Mutating a minibinder against the MIP18 family-like domain-containing protein

The target is the MIP18 family-like domain-containing protein: MTAEATAKTQDATEEAAKPSSIPPDELARLSDDVISALKTVYDPEIPADIFELGLIYKIDIEDDRMVKIVMTLTAPGCPVAGEMPGWVENAVGAVEGVSGVDVSMTFDPPWTPERMSEEAQVAVGWY

The starting minibinder is: PPLLYSIEEYKELREYIEENIEYFSEEVQKAMREILEYIDNGEYEEAERSEPFTRAFLNFLISQLRRKR

This is the structural model for those sequences.
Amino acid sequence: MTAEATAKTQDATEEAAKPSSIPPDELARLSDDVISALKTVYDPEIPADIFELGLIYKIDIEDDRMVKIVMTLTAPGCPVAGEMPGWVENAVGAVEGVSGVDVSMTFDPPWTPERMSEEAQVAVGWY
Amino acid sequence: PPLLYSIEEYKELREYIEENIEYFSEEVQKAMREILEYIDNGEYEEAERSEPFTRAFLNFLISQLRRKR
């Protein structure tokens, strides 16, 4: 005699611990809002937002809505090097639906002015 | 030099953009259309060296597609 199927029906009512994939329309809203938030953050030395400067190397939005950002600085010795990750965290963390923000700094590859958009390069006089 | 993403991933990306572009803001849609143009012209290396915003968003979308499988 095998175990009856009665025991397996009870699993259907337990809540799943793992979040589901983000629907495409919600992912689009989240990404738009995260990008907009990042574009409010400016380098104090260069009059362009950090996205146009090419400082954002990676953005990842996880299924639980945690946002992971890998970014760099225009110079490793910049006086605000310790503050900019916090500015990014605060801006992205204010986006509705974001569960948390993890900002990682990297200097590999090193940032160079060629990473700026052409428009930003013209705007700052580097050409 | 080898591409960062496979041709199959670029095909999947193309389908995603075409299906979902209307959900995104105008600024993002502009980047998505640039990505589509690169793909339609077979300019994959150019896409991977595109403007910082377009390149970062391309990388973001591939990351999201890989998460779904």
């Amino acid at each position: 005699m095998t175990a009856e199927a009665t025991a397996k029906t009870q699993d259907a009512t337990e809540e799943a611990a793992k979040p589901s994939s983000i629907p495409p329309d919600e992912l689009a809203r989240l990404s738009d809002d995260v990008i907009s938030a990042l574009k409010t953050v400016y380098d104090p030395e260069i009059p362009a937002d950090i996205f146009e400067l090419g400082l954002i190397y990676k953005i990842d939005i996880e299924d639980d809505r945690m946002v992971k950002i890998v970014m760099t600085l225009t110079a490793p010795g910049c006086p605000v090097a310790g503050e900019m990750p916090g500015w990014v965290e605060n801006a992205v963390g204010a986006v509705e639906g974001v569960s948390g923000v993890d900002v990682s700094m990297t200097f590999d590859p090193p940032w160079t002015p060629e990473r700026m958009s052409e428009e930003a390069q013209v705007a700052v006089g580097w050409y | 030099p080898p591409l960062l993403y496979s041709i199959e991933e670029y095909k999947e990306l193309r389908e995603y953009i075409e299906e979902n572009i209307e959900y995104f803001s105008e600024e993002v849609q502009k980047a998505m259309r640039e990505i589509l143009e690169y793909i339609d012209n077979g300019e994959y290396e150019e896409a991977e060296r595109s403007e910082p915003f377009t390149r970062a968003f391309l990388n973001f979308l591939i990351s999201q597609l890989r998460r779904k499988r």

Every structure and binding outcome here is a prediction from a modelled interface, not a measurement.

In this binder, F24Y is predicted to boost binding greatly. The binder's loop residue Phe24 rests against target Ala28, and tyrosine does the same. The added hydroxyl makes the ring more polar but forms no evident new bond, so the contacts leave the gain unexplained. This mutant becomes the incumbent, the design on which the next mutation is made.

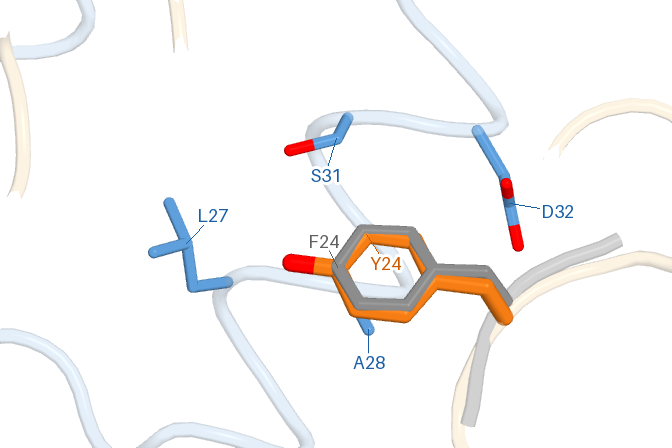
F24Y beside target Ala28 and Asp32, with the old side chain gray, the new one orange and target residues blue. Dashes in these pictures mark polar contacts in a single prediction; a bond that most other predictions lack is treated as absent in the text.

The F53E mutant is predicted to bind less avidly than the incumbent. In the binder's fourth helix, Phe53 packs against target Ile35, Lys39 and Phe51. Glutamate keeps the Phe51 contact and forms a salt bridge with Lys39, but leaves Ile35 and brings negative charge close to target Glu52. That repulsion may outweigh the new bridge. Phe53 stays.

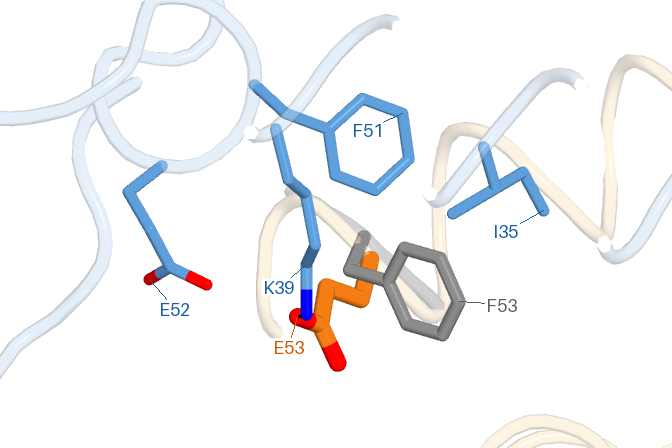
F53E among target Ile35, Lys39, Phe51 and Glu52.

It would seem that R67K leaves predicted affinity about where it was. Near the end of the binder's fourth helix, Arg67 forms a salt bridge with target Asp60 and touches Glu62. Lysine pairs with both acids, suggesting that either positive side chain suits this patch. The mutation is not carried forward.

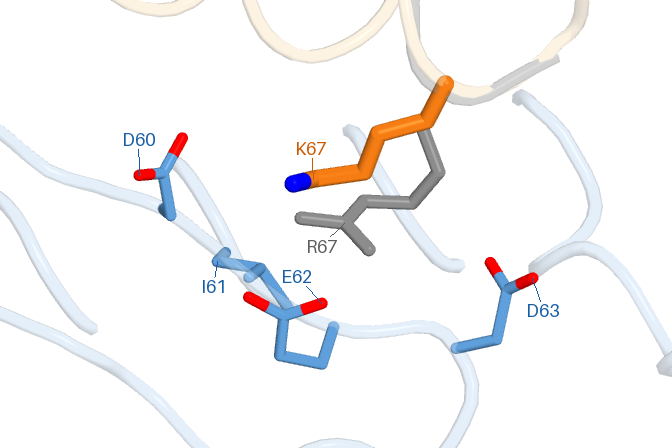
R67K near target Asp60, Glu62 and Asp63.

Here's the takeaway for E51D with A56V: modelled binding improves. The binder's loop residue Glu51 touches target Ser117 and bonds to the backbone of Glu118, close to that residue's negative charge; the shorter aspartate gives up the contacts and the possible repulsion. In the fourth helix, binder Ala56 reaches only target Phe51, whereas valine also reaches Ile56 and Ile59. Binder Asn59 and Ser63 gain hydrogen bonds to target Lys58. Either mutation could be responsible, and both join the incumbent.

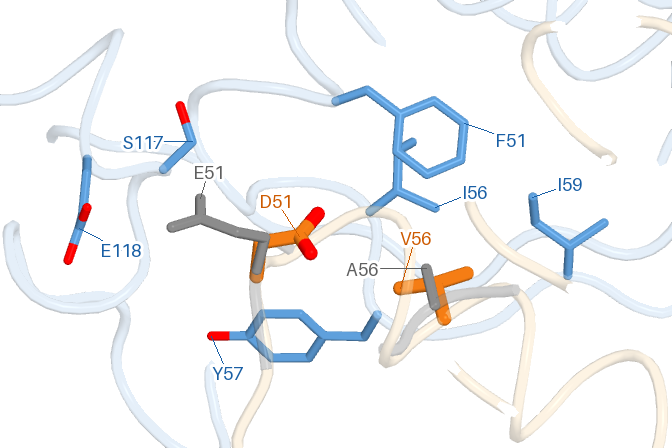
E51D and A56V with target Phe51, Ile56, Ile59, Ser117 and Glu118.

For the V28N mutant, computed binding is on par with the incumbent's. Val28, in the binder's second helix, only grazes target Asp32 and Ile35. Asparagine makes a hydrogen bond to Asp32 while binder Ser25 loses one, which looks like an even trade. Val28 is retained.

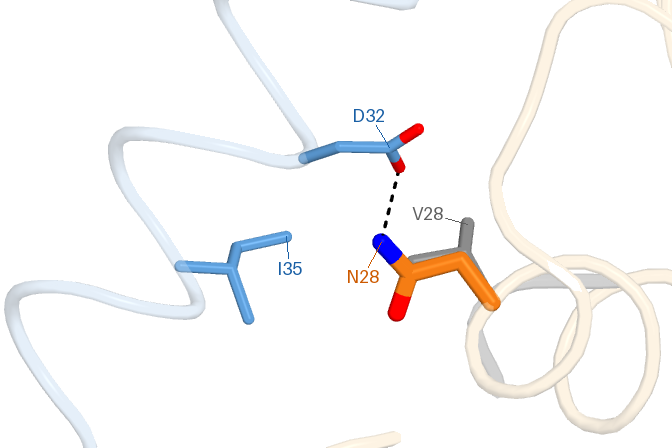
V28N beside target Asp32 and Ile35.

In this binder, Y23W is expected to reduce binding. Tyr23, in the binder's first helix, lies against target Pro24 and Asp25, but tryptophan keeps only Asp25. Aromatic rings often stack well on proline, and the larger ring may fit this spot poorly. The incumbent stands.

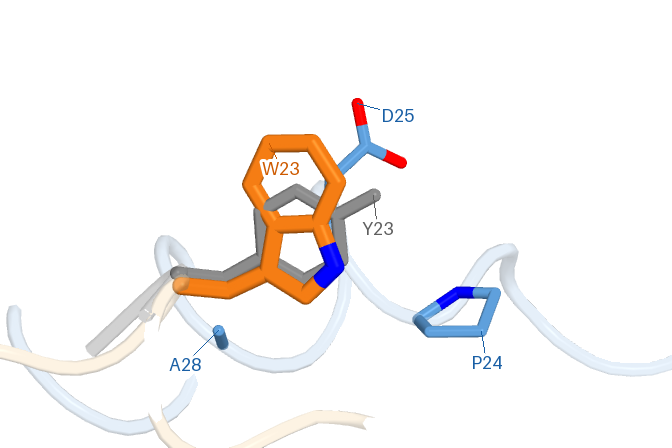
Y23W near target Pro24, Asp25 and Ala28.

The mutant combining Q64M and R67V is predicted to bind far less avidly than the incumbent. In the binder's fourth helix, Gln64 touches target Leu27 and hydrogen-bonds to the backbone of Ile61, while binder Arg67 meets target Glu62. Neither replacement holds a lasting contact, and the binder's bonds to target Lys58 also disappear. Removing the polar groups plausibly loosens this end of the helix, though each mutation's share is unknown. Neither is kept.

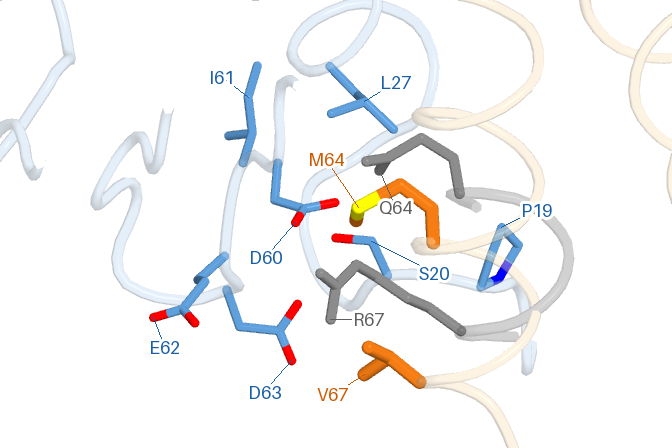
Q64M and R67V with target Leu27, Asp60, Ile61 and Glu62.

P52S would seem to leave computed affinity essentially unchanged. Pro52 starts the binder's fourth helix and nestles against target Gly54, Met116 and Ser117. Serine lets go of them, and binder Val56 loses some packing too. The contacts do not explain why this costs so little. The incumbent keeps Pro52.

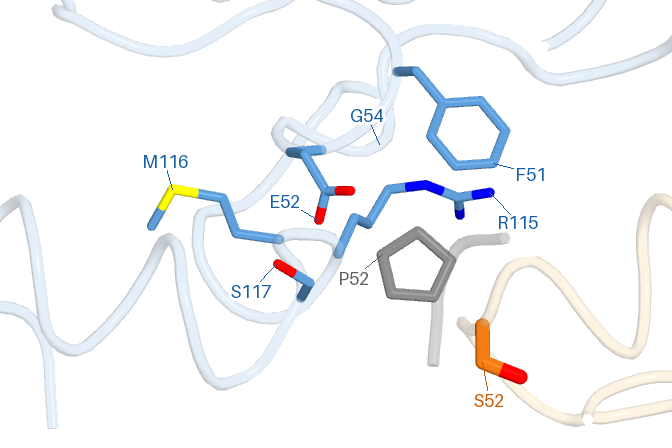
P52S near target Gly54, Met116 and Ser117.

The takeaway for Y23N with E27S is that predicted binding deteriorates. Binder Asn23 merely brushes target Pro24 and Asp25, where tyrosine packs. In the binder's second helix, serine cannot replace the salt bridge from Glu27 to target Lys39. Either loss could matter, and both mutations are dropped.

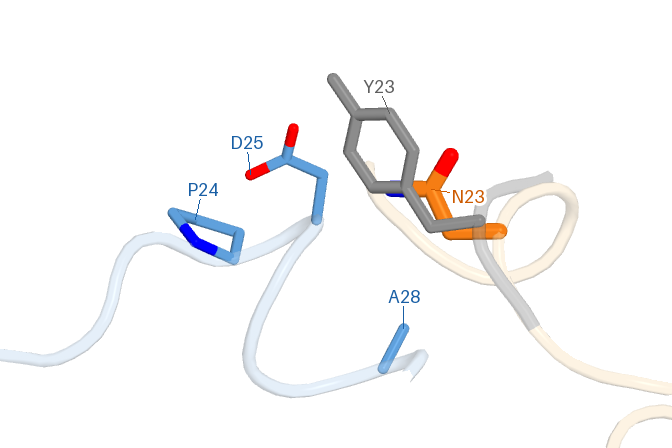
Y23N beside target Pro24, Asp25 and Ala28.

The F53N mutant is assessed next, and its modelled binding is stronger than the incumbent's. Asparagine gives up phenylalanine's contact with target Ile35 but still touches Phe51, and it hydrogen-bonds to both Lys39 and Glu52. Unlike glutamate, a neutral amide can donate and accept hydrogen bonds, which probably suits these oppositely charged neighbours. Binder Asp51 also meets target Ser117, and binder Arg55 bonds to the backbone of target Arg115. F53N enters the incumbent.

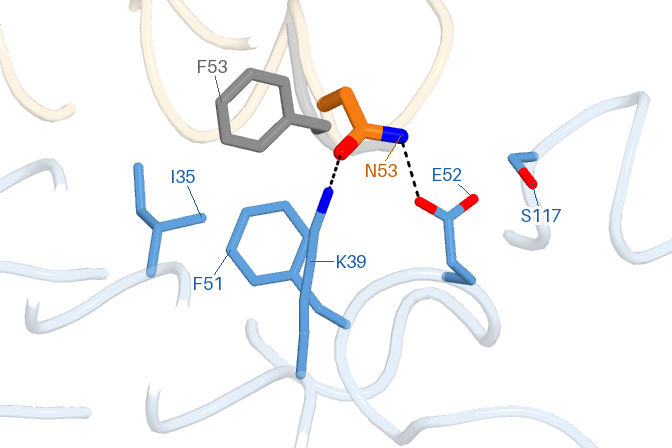
F53N among target Ile35, Lys39, Phe51 and Glu52.

In this binder, V28M does not appreciably alter predicted binding. Methionine, although longer than valine, still only skims target Asp32 and Ile35, so the extra length apparently finds little to grip. Binder Val28 stays.

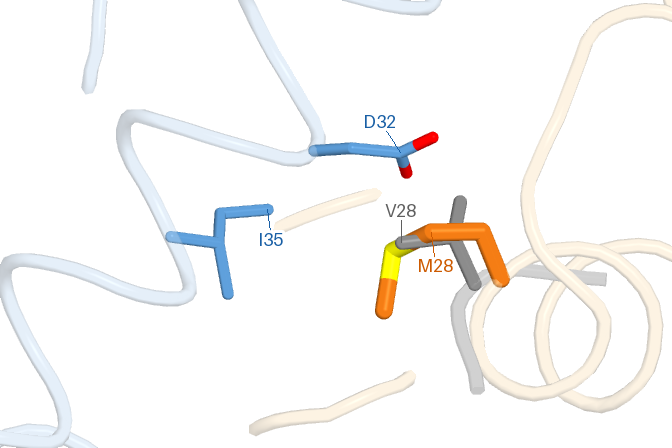
V28M near target Asp32 and Ile35.

The S25Y mutant is expected to bind less tightly than the incumbent. The binder's loop residue Ser25 hydrogen-bonds to target Asp32 through both backbone and side chain. Tyrosine keeps the backbone bond and leans on Asp32, but its hydroxyl bonds to target Asp33 instead. Losing the side-chain bond to Asp32, with nothing there to replace it, may be the cost. Ser25 is kept.

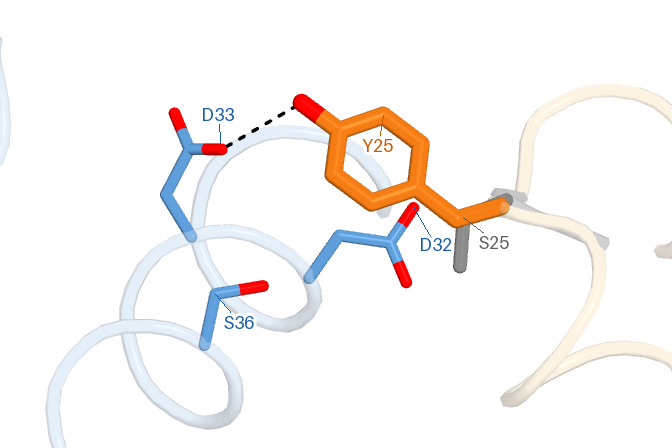
S25Y with target Asp32, Asp33 and Ser36.

It would seem that Y16F with Y24R leaves predicted affinity far lower. In the incumbent, first-helix Tyr16 lightly touches target Pro24 and Leu27, and binder Tyr24 rests on target Ala28. The mutant cannot be placed reliably on the target, so there are no new contacts to interpret and neither mutation can be singled out. Both are discarded.

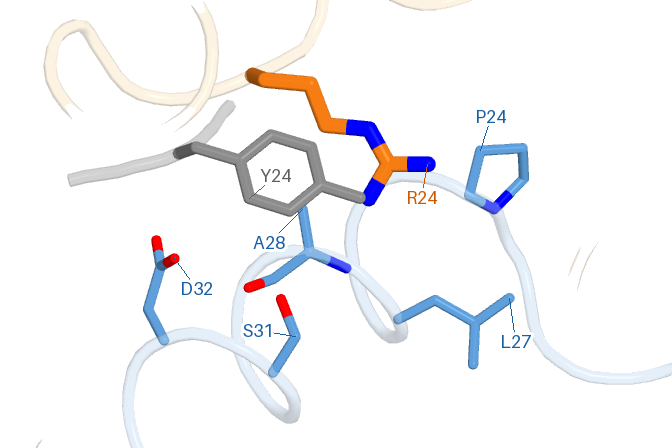
Y24R near target Leu27, Ala28 and Asp32.

Here's the takeaway for N20W with F60T: computed binding deteriorates sharply. In the binder's first helix, tryptophan packs against target Pro24, which asparagine scarcely reaches. Binder Phe60, in the fourth helix, sits among target Leu27, Ser31, Ile59 and Ile61, whereas threonine offers only a hydrogen bond to the Ile59 backbone. Binder Asn53 also loses its hydrogen bonds. Vacating a largely hydrophobic patch is a plausible cause, although N20W may contribute. The incumbent is unchanged.

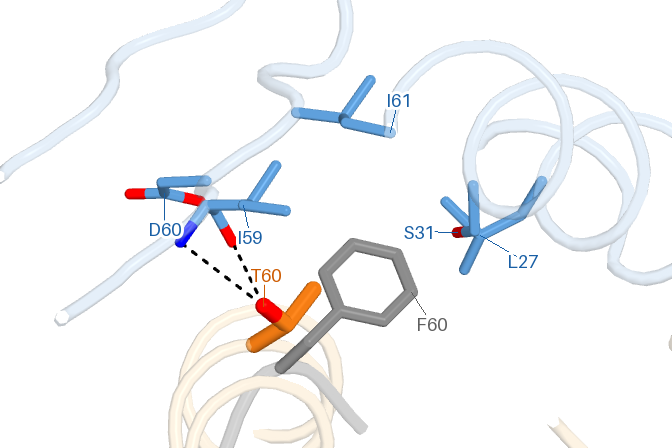
F60T among target Leu27, Ser31, Ile59 and Ile61.

For the mutant carrying S25T and N53Y, predicted binding is much weaker than the incumbent's. Binder Thr25 keeps the backbone bond to target Asp32 but lacks serine's side-chain bond. Binder Tyr53 packs against target Ile35 and Phe51, without asparagine's bonds to Lys39 and Glu52. Both sites exchange hydrogen bonding for packing, which may explain the drop. Neither mutation is adopted.

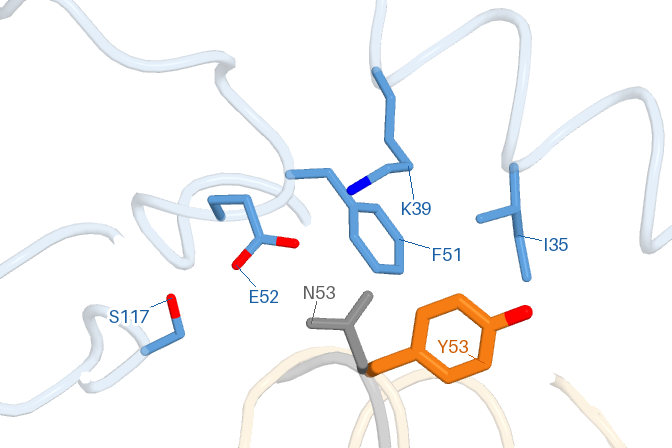
N53Y with target Ile35, Lys39, Phe51 and Glu52.

Made on the present incumbent, R67K does not noticeably alter modelled binding. Binder Arg67 forms a salt bridge with target Asp60 and touches Glu62, while lysine this time hardly reaches either. That particular bridge therefore seems dispensable, at least with a positive charge still nearby. Arg67 remains.

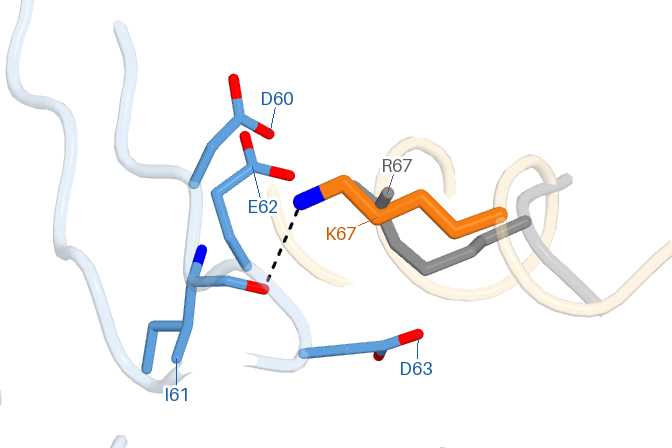
R67K beside target Asp60, Ile61 and Glu62.

The mutant pairing Y23K with Y24L is expected to bind far less avidly than the incumbent. The binder's adjacent tyrosines cover target Pro24, Asp25 and Ala28, and lysine and leucine remove both rings. No trustworthy bound arrangement emerges, so lost aromatic packing is only a possible explanation. Both tyrosines stay.

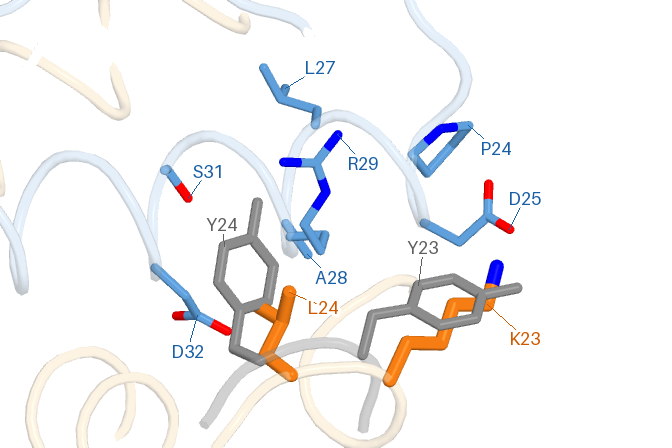
Y23K and Y24L laid onto the incumbent's pose, near target Pro24, Asp25 and Ala28.

Together, E27D and F60I appear to leave predicted affinity lower. Binder Asp27 keeps glutamate's charge but loses the salt bridge to target Lys39, presumably for lack of reach. Binder Ile60 touches target Ile35 and Ile59, abandoning phenylalanine's contacts with Leu27, Ser31 and Ile61. The effects cannot be separated, but they suggest that length and shape matter even when charge and hydrophobicity are preserved. Neither mutation is kept.

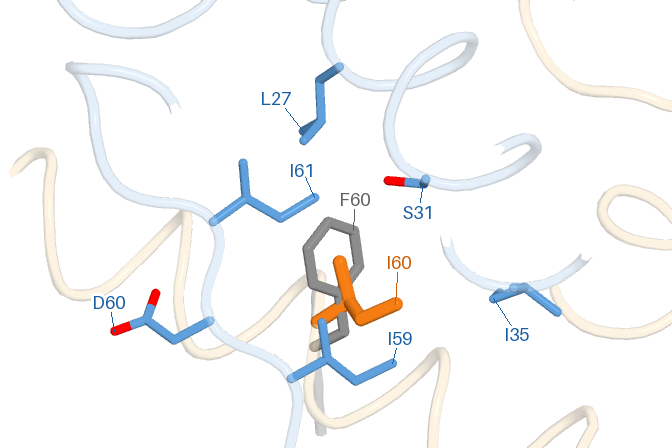
F60I among target Leu27, Ile35, Ile59 and Ile61.

The best design overall carries F24Y, E51D, F53N and A56V. Its interface is modelled with confidence, and it is predicted to bind far better than the start. Its sequence is: PPLLYSIEEYKELREYIEENIEYYSEEVQKAMREILEYIDNGEYEEAERSDPNTRVFLNFLISQLRRKR

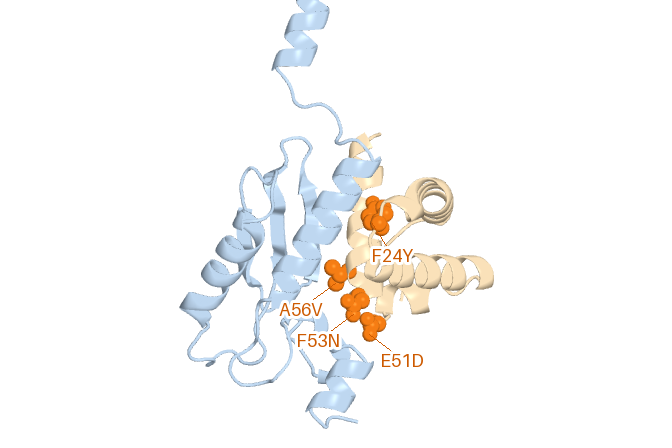
The final complex, with the target pale blue, the binder pale orange and side chains that differ from the start as orange spheres.

Against this target, the predictions favor a binder whose fourth helix presents a hydrophobic centre with polar edges. At the centre, binder Val56 meets target Phe51, Ile56 and Ile59, binder Phe57 covers target Ile35, and the large ring of binder Phe60 spans target Leu27, Ser31, Ile59 and Ile61. At one edge, binder position 53 does best with a small neutral amide between target Lys39 and Glu52. At the other, binder Asn59, Ser63 and Gln64 hydrogen-bond along the target strand from Lys58 to Ile61, and either arginine or lysine serves at binder position 67.

Elsewhere on the binder, the predictions favor tyrosines at positions 23 and 24, a small hydrogen-bonding serine at 25 facing target Asp32, and a glutamate at 27 that reaches target Lys39. Binder positions 28 and 52 tolerate the substitutions tried. The clearest things to avoid in the binder are glutamate at 53, tryptophan at 23 and tyrosine at 25. Shrinking Phe60, shortening Glu27, removing the ring at 24 or making 64 and 67 nonpolar also looks unfavorable, although that evidence comes only from paired mutations.